A lone arginine stands among the small polar, acidic and hydrophobic side chains of a helical site on the target, a tetratricopeptide repeat-containing protein from Halovenus. The binder is a nanobody (VHH). Every structure and outcome here is computed rather than measured, with each effect drawn from comparing modelled interfaces.

Target sequence: MSHDSPPDVTAVLGQLLSAGQQAAEDGDTETALSTVESAERVISNKVPNEHERKRLLHGCQRVRAHLGPDGTGDGAVAAEYLAAMERQVGEE

Starting nanobody: QVQLQESGGGLVQAGGSLRLSCAASGNISDNPGEGWYRQAPGKEREFVAAILRNGLTLYADSVKGRFTISRDNAKNTVYLQMNSLKPEDTAVYYCASDLLDYWGQGTQVTVSS

The two are predicted to dock like this:
């Protein structure tokens, strides 16, 4: 059972994930990766539920794997991960 | 540890404008982002706006088009320009560094009808 994150944390994460999704869809890899870095900072520091935190961080890792220097650069796959994470944050 | 001091709050009539400032004691340019939050009496603190290291700005739906966040890295200062103020904007406004990690003491904004 996940604990609810505070509303300000949920709001910030939703905005970050949505912005990252848009950047990934637009092929703006640098913006997407930088935005994910900001999301990771909030997730690590402010998401209290360990299971939820681990799932969100795993999603961030997948985005980095697709968009990073050794990835395929596939923004569509990265955007799908970000959209799924945003839905997860919204259900919480 | 960064220290934050908000200023610029006060009493203003509906439709008016205020500009809030948040001065940081240290370099904030390498943080993932900075933000403004607000808390009205009896309510939970809510997100208002953020500016990320890459310059991207984010806004709560309730303030989009009326509020503008900006940053002056040379002065280690973040600003919130608040236009077309409404009584429902009345709250204590908090600056937070590293998005949600370090908080100022808050500055009161009161919007009278």
């Amino acid at each position: 059972m996940s604990h609810d994150s505070p509303p300000d944390v949920t709001a910030v994460l939703g905005q970050l994930l949505s912005a990252g999704q848009q950047a990934a869809e637009d092929g703006d890899t640098e913006t997407a990766l930088s935005t994910v870095e900001s999301a990771e900072r909030v997730i690590s520091n402010k998401v209290p539920n360990e299971h939820e935190r681990k799932r969100l961080l795993h999603g961030c890792q997948r985005v980095r794997a697709h968009l990073g220097p050794d990835g395929t650069g596939d923004g569509a796959v990265a955007a799908e991960y970000l959209a799924a994470m945003e839905r997860q944050v919204g259900e919480e | 540890q960064v220290q934050l001091q908000e200023s610029g709050g006060g009493l203003v009539q509906a439709g008016g404008s205020l500009r809030l400032s948040c001065a940081a004691s240290g370099n904030i340019s390498d943080n993932p982002g900075e933000g403004w939050y607000r808390q009205a009496p009896g309510k939970e603190r809510e997100f208002v706006a953020a500016i990320l290291r890459n310059g991207l700005t984010l806004y709560a739906d309730s303030v989009k088009g009326r509020f503008t966040i900006s940053r002056d890295n040379a002065k280690n200062t973040v600003y919130l320009q608040m236009n077309s103020l409404k009584p429902e904007d009345t709250a204590v406004y908090y600056c937070a560094s590293d998005l949600l990690d370090y908080w100022g003491q808050g500055t009161q904004v009161t919007v009278s009808s």

Residues are numbered sequentially along each chain, not by an antibody scheme. At the start, the nanobody's framework meets target P7, D8, A11, V12 and Q15. CDR1 lies against target S38 and R41, CDR2 reaches Q15, L16, S34 and E37, and CDR3 spans from D8 to K46. All mutations are in the nanobody, and each variant is built on and compared with the working design, the best so far.

What does L58M do in CDR2?

Prediction: It is expected to reduce affinity. Methionine lies against target Q15 and L16 just as leucine did, and binder L52 gains contact with target T35. These contacts do not explain the loss, so any cost from the more flexible side chain is conjecture. L58 stays.

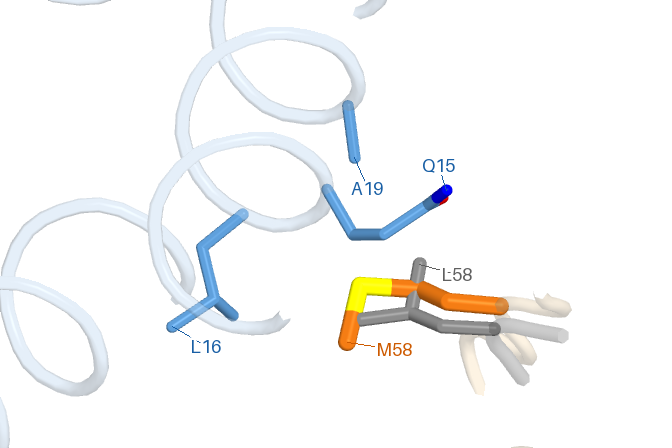
L58M near target Q15, L16 and A19, with the old side chain gray, the new one orange and target residues blue. Each close-up shows one of several predicted models, with close polar atoms joined by dashes; the text counts only contacts that most of the models share.

How does E34D, in CDR1, fare?

Prediction: Affinity is expected to stay about the same. Neither acid makes lasting contact with the target, which probably explains why shortening the side chain matters little. The working design keeps E34.

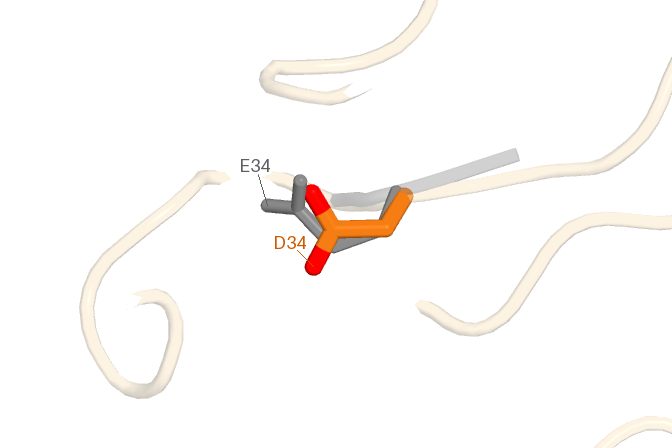
E34D, with no target residue near enough to be drawn.

What follows from L99F + D101E in CDR3?

Prediction: The pair is expected to enhance affinity. L99 touched target S38 and V42, and the larger phenylalanine also reaches hydrophobic V12 and L16. E101 keeps the hydrogen bond to target N45 and rests against it, but lacks aspartate's salt bridge to K46. Binder L52 gains target T35, while binder Y37 and L100 lose V12. Neither mutation can be credited separately, and both enter the working design.

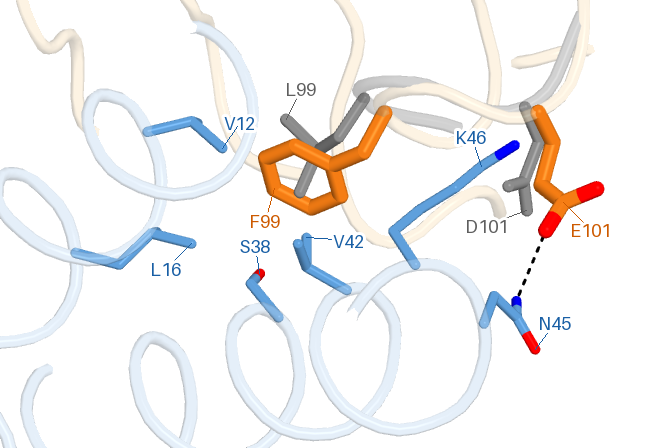
L99F + D101E with target V12, L16, S38, V42, N45 and K46.

What happens with P32V in CDR1?

Prediction: This variant is expected to enhance affinity. Valine preserves proline's contacts with target S38 and R41, including the backbone hydrogen bond to S38, and adds E37. Binder Y37 regains target V12, and binder D98 settles against R41. A compact side chain without proline's backbone constraint may let the loop seat better. V32 is carried forward.

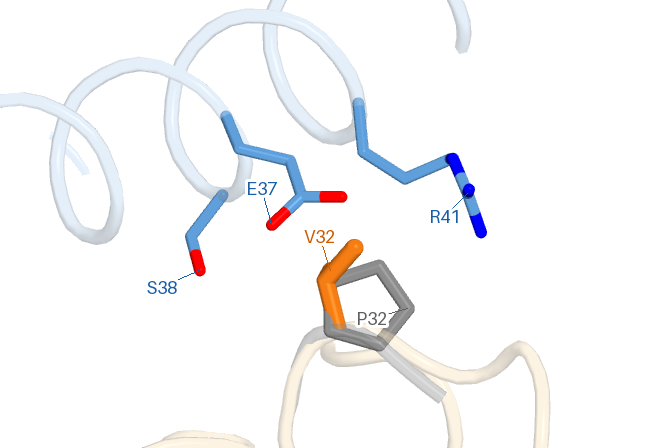
P32V beside target E37, S38 and R41.

Does removing a CDR3 charge with E101Q matter?

Prediction: Little change in affinity is expected. In the model of the current working design, E101 does form a salt bridge with target K46. Neutral glutamine gives that up and leans on N45 instead, suggesting that the charge pair is dispensable. E101 remains.

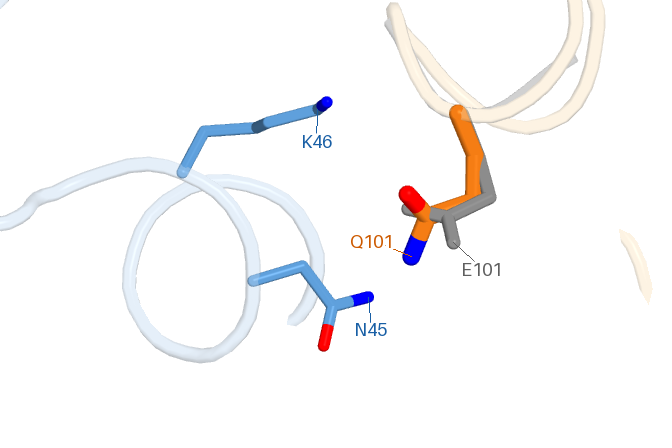
E101Q with target N45 and K46.

What does L58M do alongside V32, F99 and E101?

Prediction: Here it is expected to reduce affinity greatly. Methionine again touches target Q15 and L16, while binder N54 loses contact with target S34. That could reflect a shift in CDR2, but hardly accounts for so large an effect. Leucine is retained.

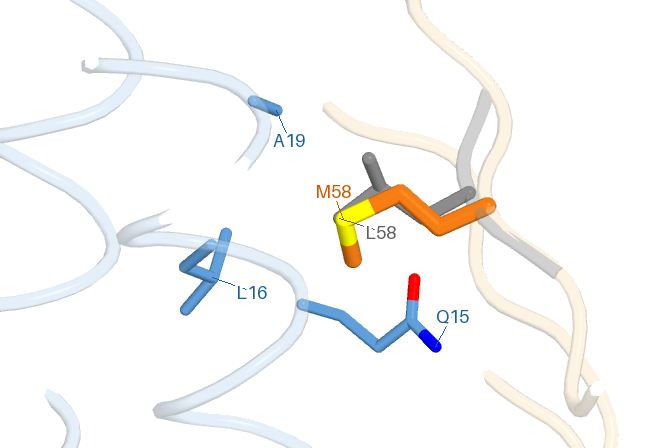
L58M beside target Q15, L16 and A19.

How does V32I + L100A, spanning CDR1 and CDR3, compare?

Prediction: A large reduction in affinity is expected. I32 still touches target S38 and R41 but loses E37 and the backbone hydrogen bond. L100 lay against target D8, V9 and K46, with a backbone hydrogen bond to K46, whereas alanine only grazes K46.

The framework also loosens, as binder Y37 leaves target D8 and V12 and binder E44 leaves P7. Binder N54 gains a hydrogen bond to target T35, and binder L56 reaches A19. Lost hydrophobic bulk at 100 is a plausible cause, but the mutations cannot be separated. Neither is kept.

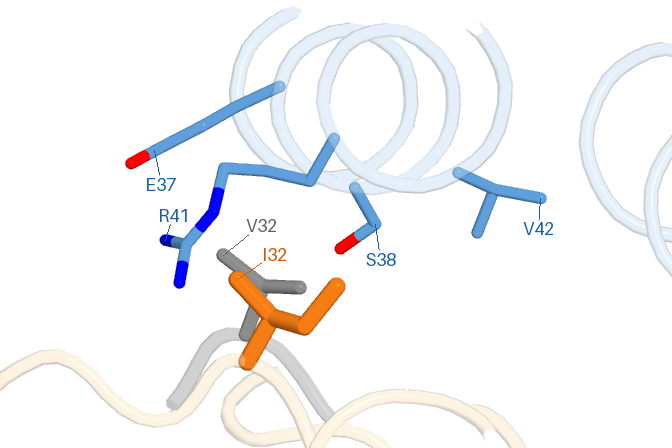
V32I with target E37, S38, R41 and V42.

What is the effect of F99R in CDR3?

Prediction: It is expected to reduce affinity sharply. Phenylalanine sat among target V12, L16, S38 and V42, and with arginine the complex cannot be modelled reliably. A positive charge probably suits neither this largely hydrophobic patch nor the nearby target R41. F99 stays.

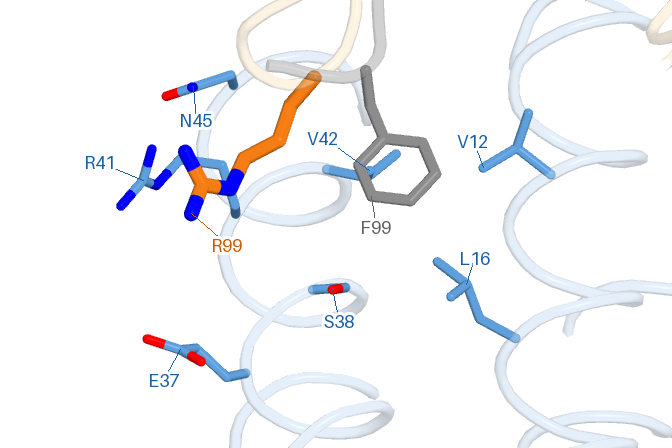
F99R, laid onto the earlier design's pose, with target V12, L16, S38, R41 and V42.

What about an aromatic ring in CDR1, with V32Y?

Prediction: The mutation is expected to reduce affinity. Tyrosine keeps valine's contacts with target E37, S38 and R41 and the backbone hydrogen bond. The losses lie elsewhere: binder Y37 with target V12, binder D98's close contact with R41, and binder L100 with D8. The bulky ring may nudge the nanobody out of register. V32 is retained.

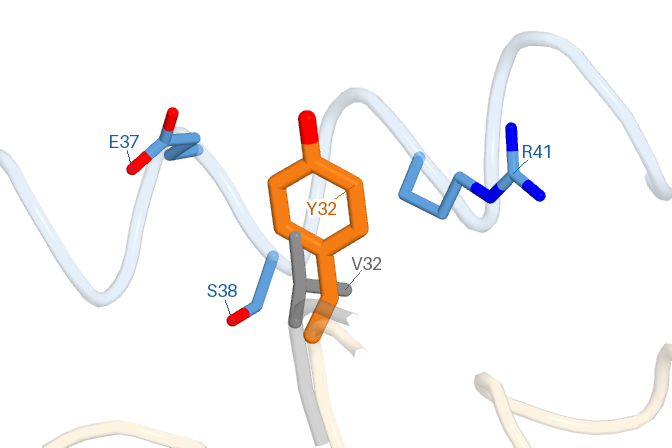
V32Y against target E37, S38 and R41.

How does CDR2 respond to L56R + L58Y?

Prediction: Affinity is expected to fall steeply. L56 only brushed target A19, T31 and T35, while L58 rested on Q15 and L16. The variant has no dependable modelled position, so its contacts are unknown. Either the new charge or the ring could be responsible, and both are discarded.

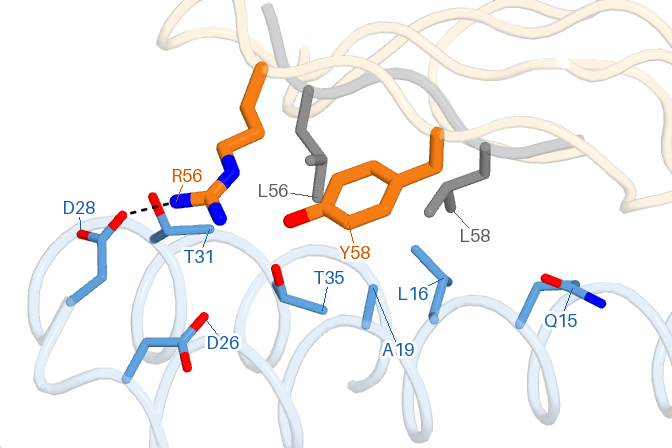
L56R + L58Y with target Q15, L16, A19, D26, D28, T31 and T35.

What comes of L58M + F99L, in CDR2 and CDR3?

Prediction: Together they are expected to enhance affinity. M58 keeps target Q15 and L16. L99 holds only V42, giving up phenylalanine's contacts with V12, L16 and S38, while binder L100 now reaches V42 as well. Binder F47 loses target Q15, and binder L52 loses T35.

The contacts offer no clear explanation. L58M alone was unfavorable in both earlier backgrounds, and F99L is not tested alone. Since M58 and F99 both touch target L16, the smaller leucine might leave methionine more room, though that would not explain the loss in the starting design. Both mutations join the working design.

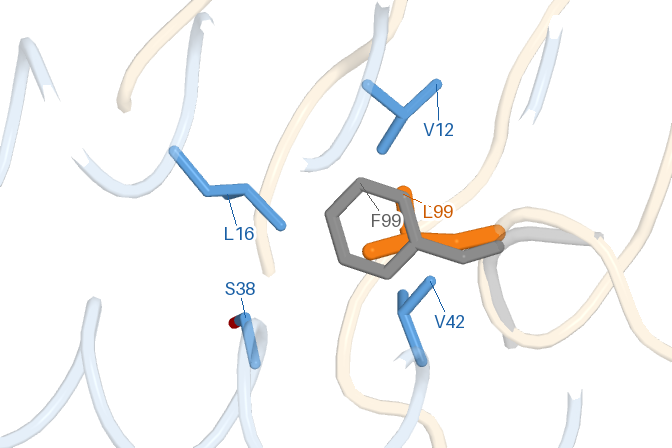
F99L with target V12, L16, S38 and V42.

What does L100P do to CDR3?

Prediction: It is expected to reduce affinity severely. L100 now nestles against target V9, V12, V42 and K46, and its backbone hydrogen-bonds to K46. No trustworthy complex emerges with proline, which probably covers less of this hydrophobic surface and may also distort the loop. L100 stays.

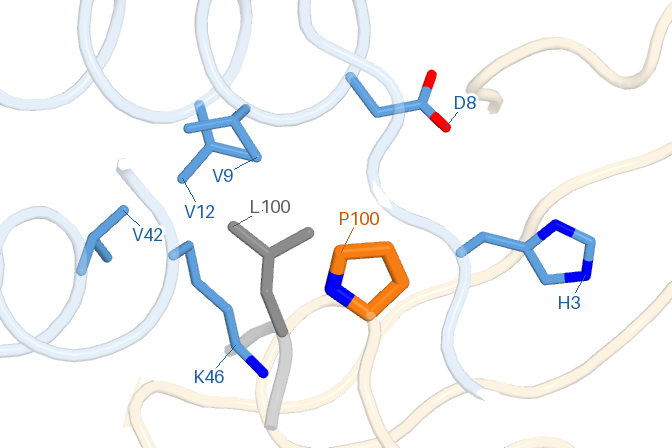
L100P with target D8, V9, V12, V42 and K46.

How does Y59G + L100E, in CDR2 and CDR3, turn out?

Prediction: Much lower affinity is expected. Y59 made a backbone hydrogen bond to target Q15, and L100 covered the valine cluster, but the variant cannot be placed with confidence. Glutamate would bring a charge among the valines and near target D8, while glycine could loosen CDR2. Either may contribute, and neither is adopted.

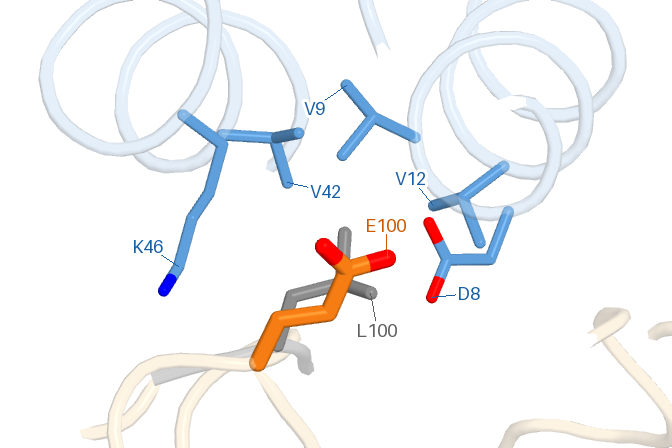
L100E, laid onto the earlier design's pose, with target D8, V9, V12, V42 and K46.

What is the result of N31H + L100A, in CDR1 and CDR3?

Prediction: This pair is expected to reduce affinity greatly. Binder N31 scarcely reached target R41, whereas L100 was well embedded, and the variant yields no reliable arrangement. Both variants containing A100 fare badly, which casts suspicion on the small side chain without isolating it. The working design is unchanged.

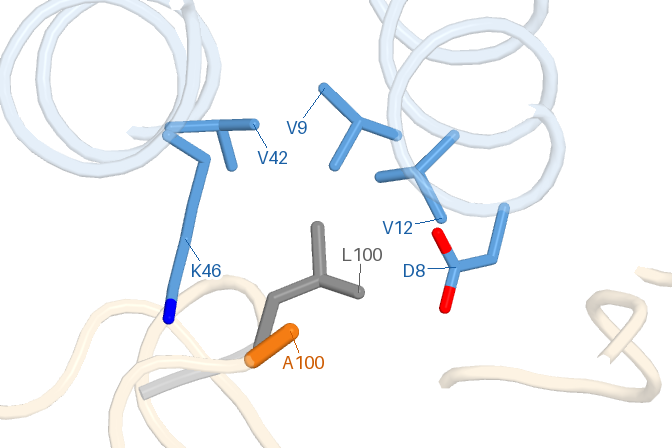
L100A, laid onto the earlier design's pose, with target D8, V9, V12, V42 and K46.

What does L100Q do by itself?

Prediction: A large loss of affinity is expected. The model no longer settles on a bound position. Glutamine is uncharged and roughly leucine's size, so the likely problem is a polar amide facing target V9, V12 and V42. Leucine is kept.

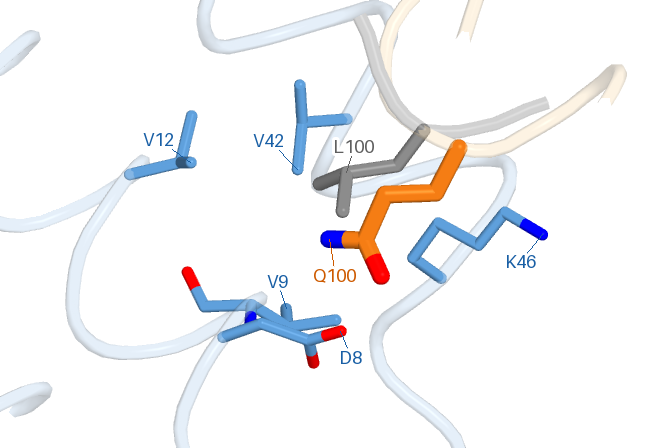
L100Q, laid onto the earlier design's pose, with target D8, V9, V12, V42 and K46.

How does M58Y fare in CDR2?

Prediction: It is expected to reduce affinity drastically. Methionine lay against target Q15 and L16, while tyrosine leaves the complex uncertain. This echoes L56R + L58Y and suggests that a broad, rigid ring fits poorly against this helix. M58 remains.

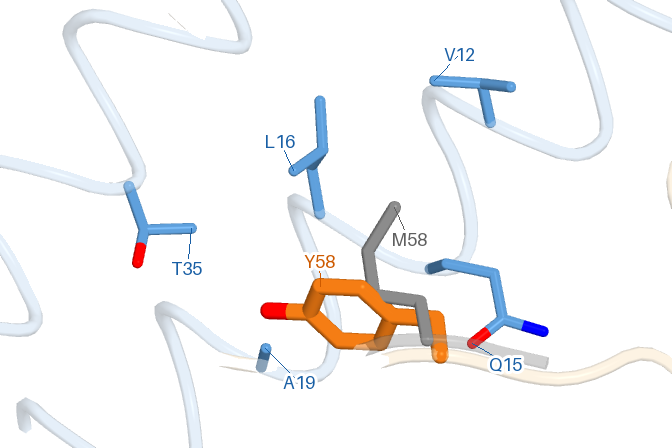
M58Y with target V12, Q15, L16, A19 and T35.

What happens with N31Y + Y59M, in CDR1 and CDR2?

Prediction: Affinity is expected to be essentially unchanged. Y31 makes no steady contact where asparagine just grazed target R41. M59 preserves the hydrogen bond to target Q15, which uses the backbone and so need not depend on tyrosine. Binder L56 gains target T31, and binder E101 loses its hydrogen bond to N45. The pair is not carried forward.

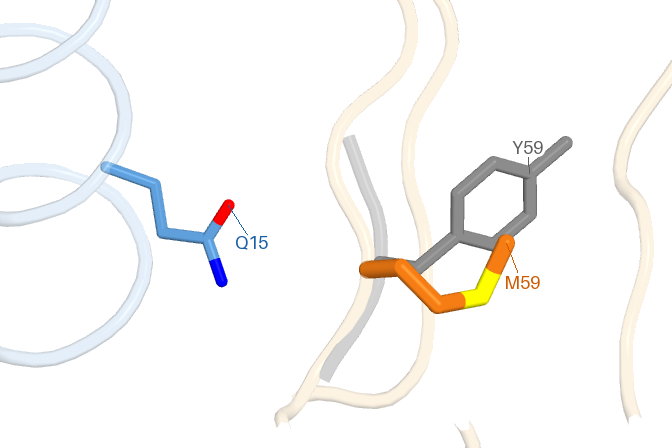
Y59M beside target Q15.

What does N31W + L100V do across CDR1 and CDR3?

Prediction: The variant is expected to reduce affinity substantially. W31, like asparagine, only skims target R41. V100 still touches target V9, V12 and V42 but loses K46 and the backbone hydrogen bond to it. Binder V32 loses target E37, binder Y37 loses V12, and binder E101 loses its hydrogen bond to N45.

In return, binder D30 gains a backbone hydrogen bond to target R41, binder F47 touches Q15 and binder L52 touches S38. Valine may be too short to span the site, although tryptophan's share is unknown. Neither mutation is kept.

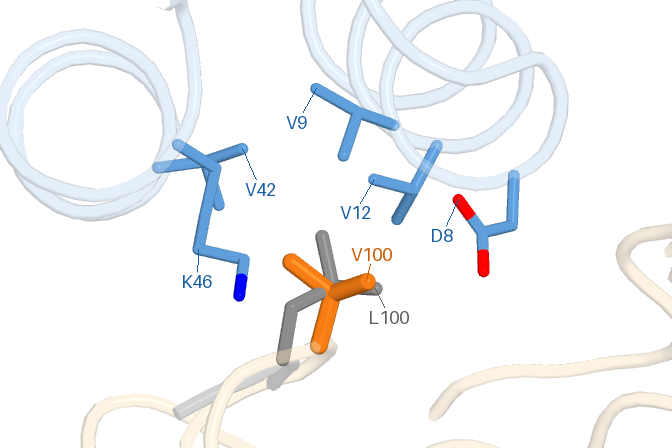
L100V with target D8, V9, V12, V42 and K46.

The best design overall comes from the L58M + F99L variant and differs from the start by P32V + L58M + D101E. Its interface is modelled with confidence, and its predicted affinity is far higher than the starting nanobody's.

Final nanobody: QVQLQESGGGLVQAGGSLRLSCAASGNISDNVGEGWYRQAPGKEREFVAAILRNGLTMYADSVKGRFTISRDNAKNTVYLQMNSLKPEDTAVYYCASDLLEYWGQGTQVTVSS

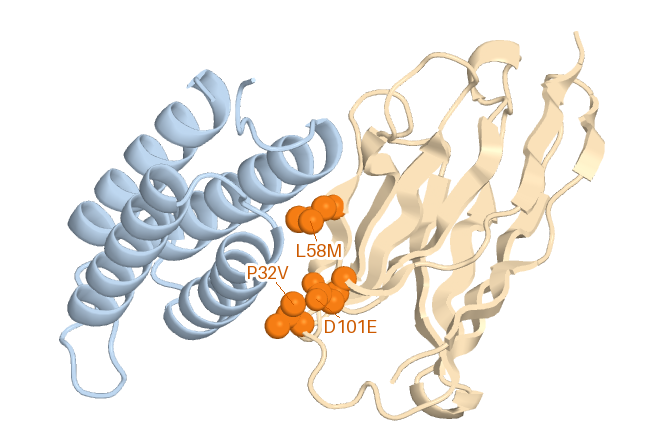
The whole final complex, with the target pale blue, the binder pale orange and side chains that differ from the start as orange spheres.

For this target, the predictions favor hydrophobic side chains of moderate size, bordered by polar contacts. The clearest preference is for binder L100, spanning target V9, V12, V42 and K46. Proline and glutamine there are each very unfavorable, as is every pair containing alanine, glutamate or valine at that position. Binder position 99 suits leucine or phenylalanine, but not arginine. Position 58 suits an aliphatic side chain against target Q15 and L16, with methionine favored only in the final combination and tyrosine best avoided. At 32, compact valine is preferred to proline or tyrosine against target E37, S38 and R41.

Around this core, the favored model retains binder Y37 and F47 on target V12, and salt bridges from binder R45 to target D8 and from binder D98 to target R41, though these residues are never varied. Binder position 101 accepts glutamate or glutamine beside target N45, and positions 31, 34 and 59 tolerate some changes. Above all, the predictions favor keeping charged and polar side chains off the target's valine cluster, and judging each mutation in the design that will carry it.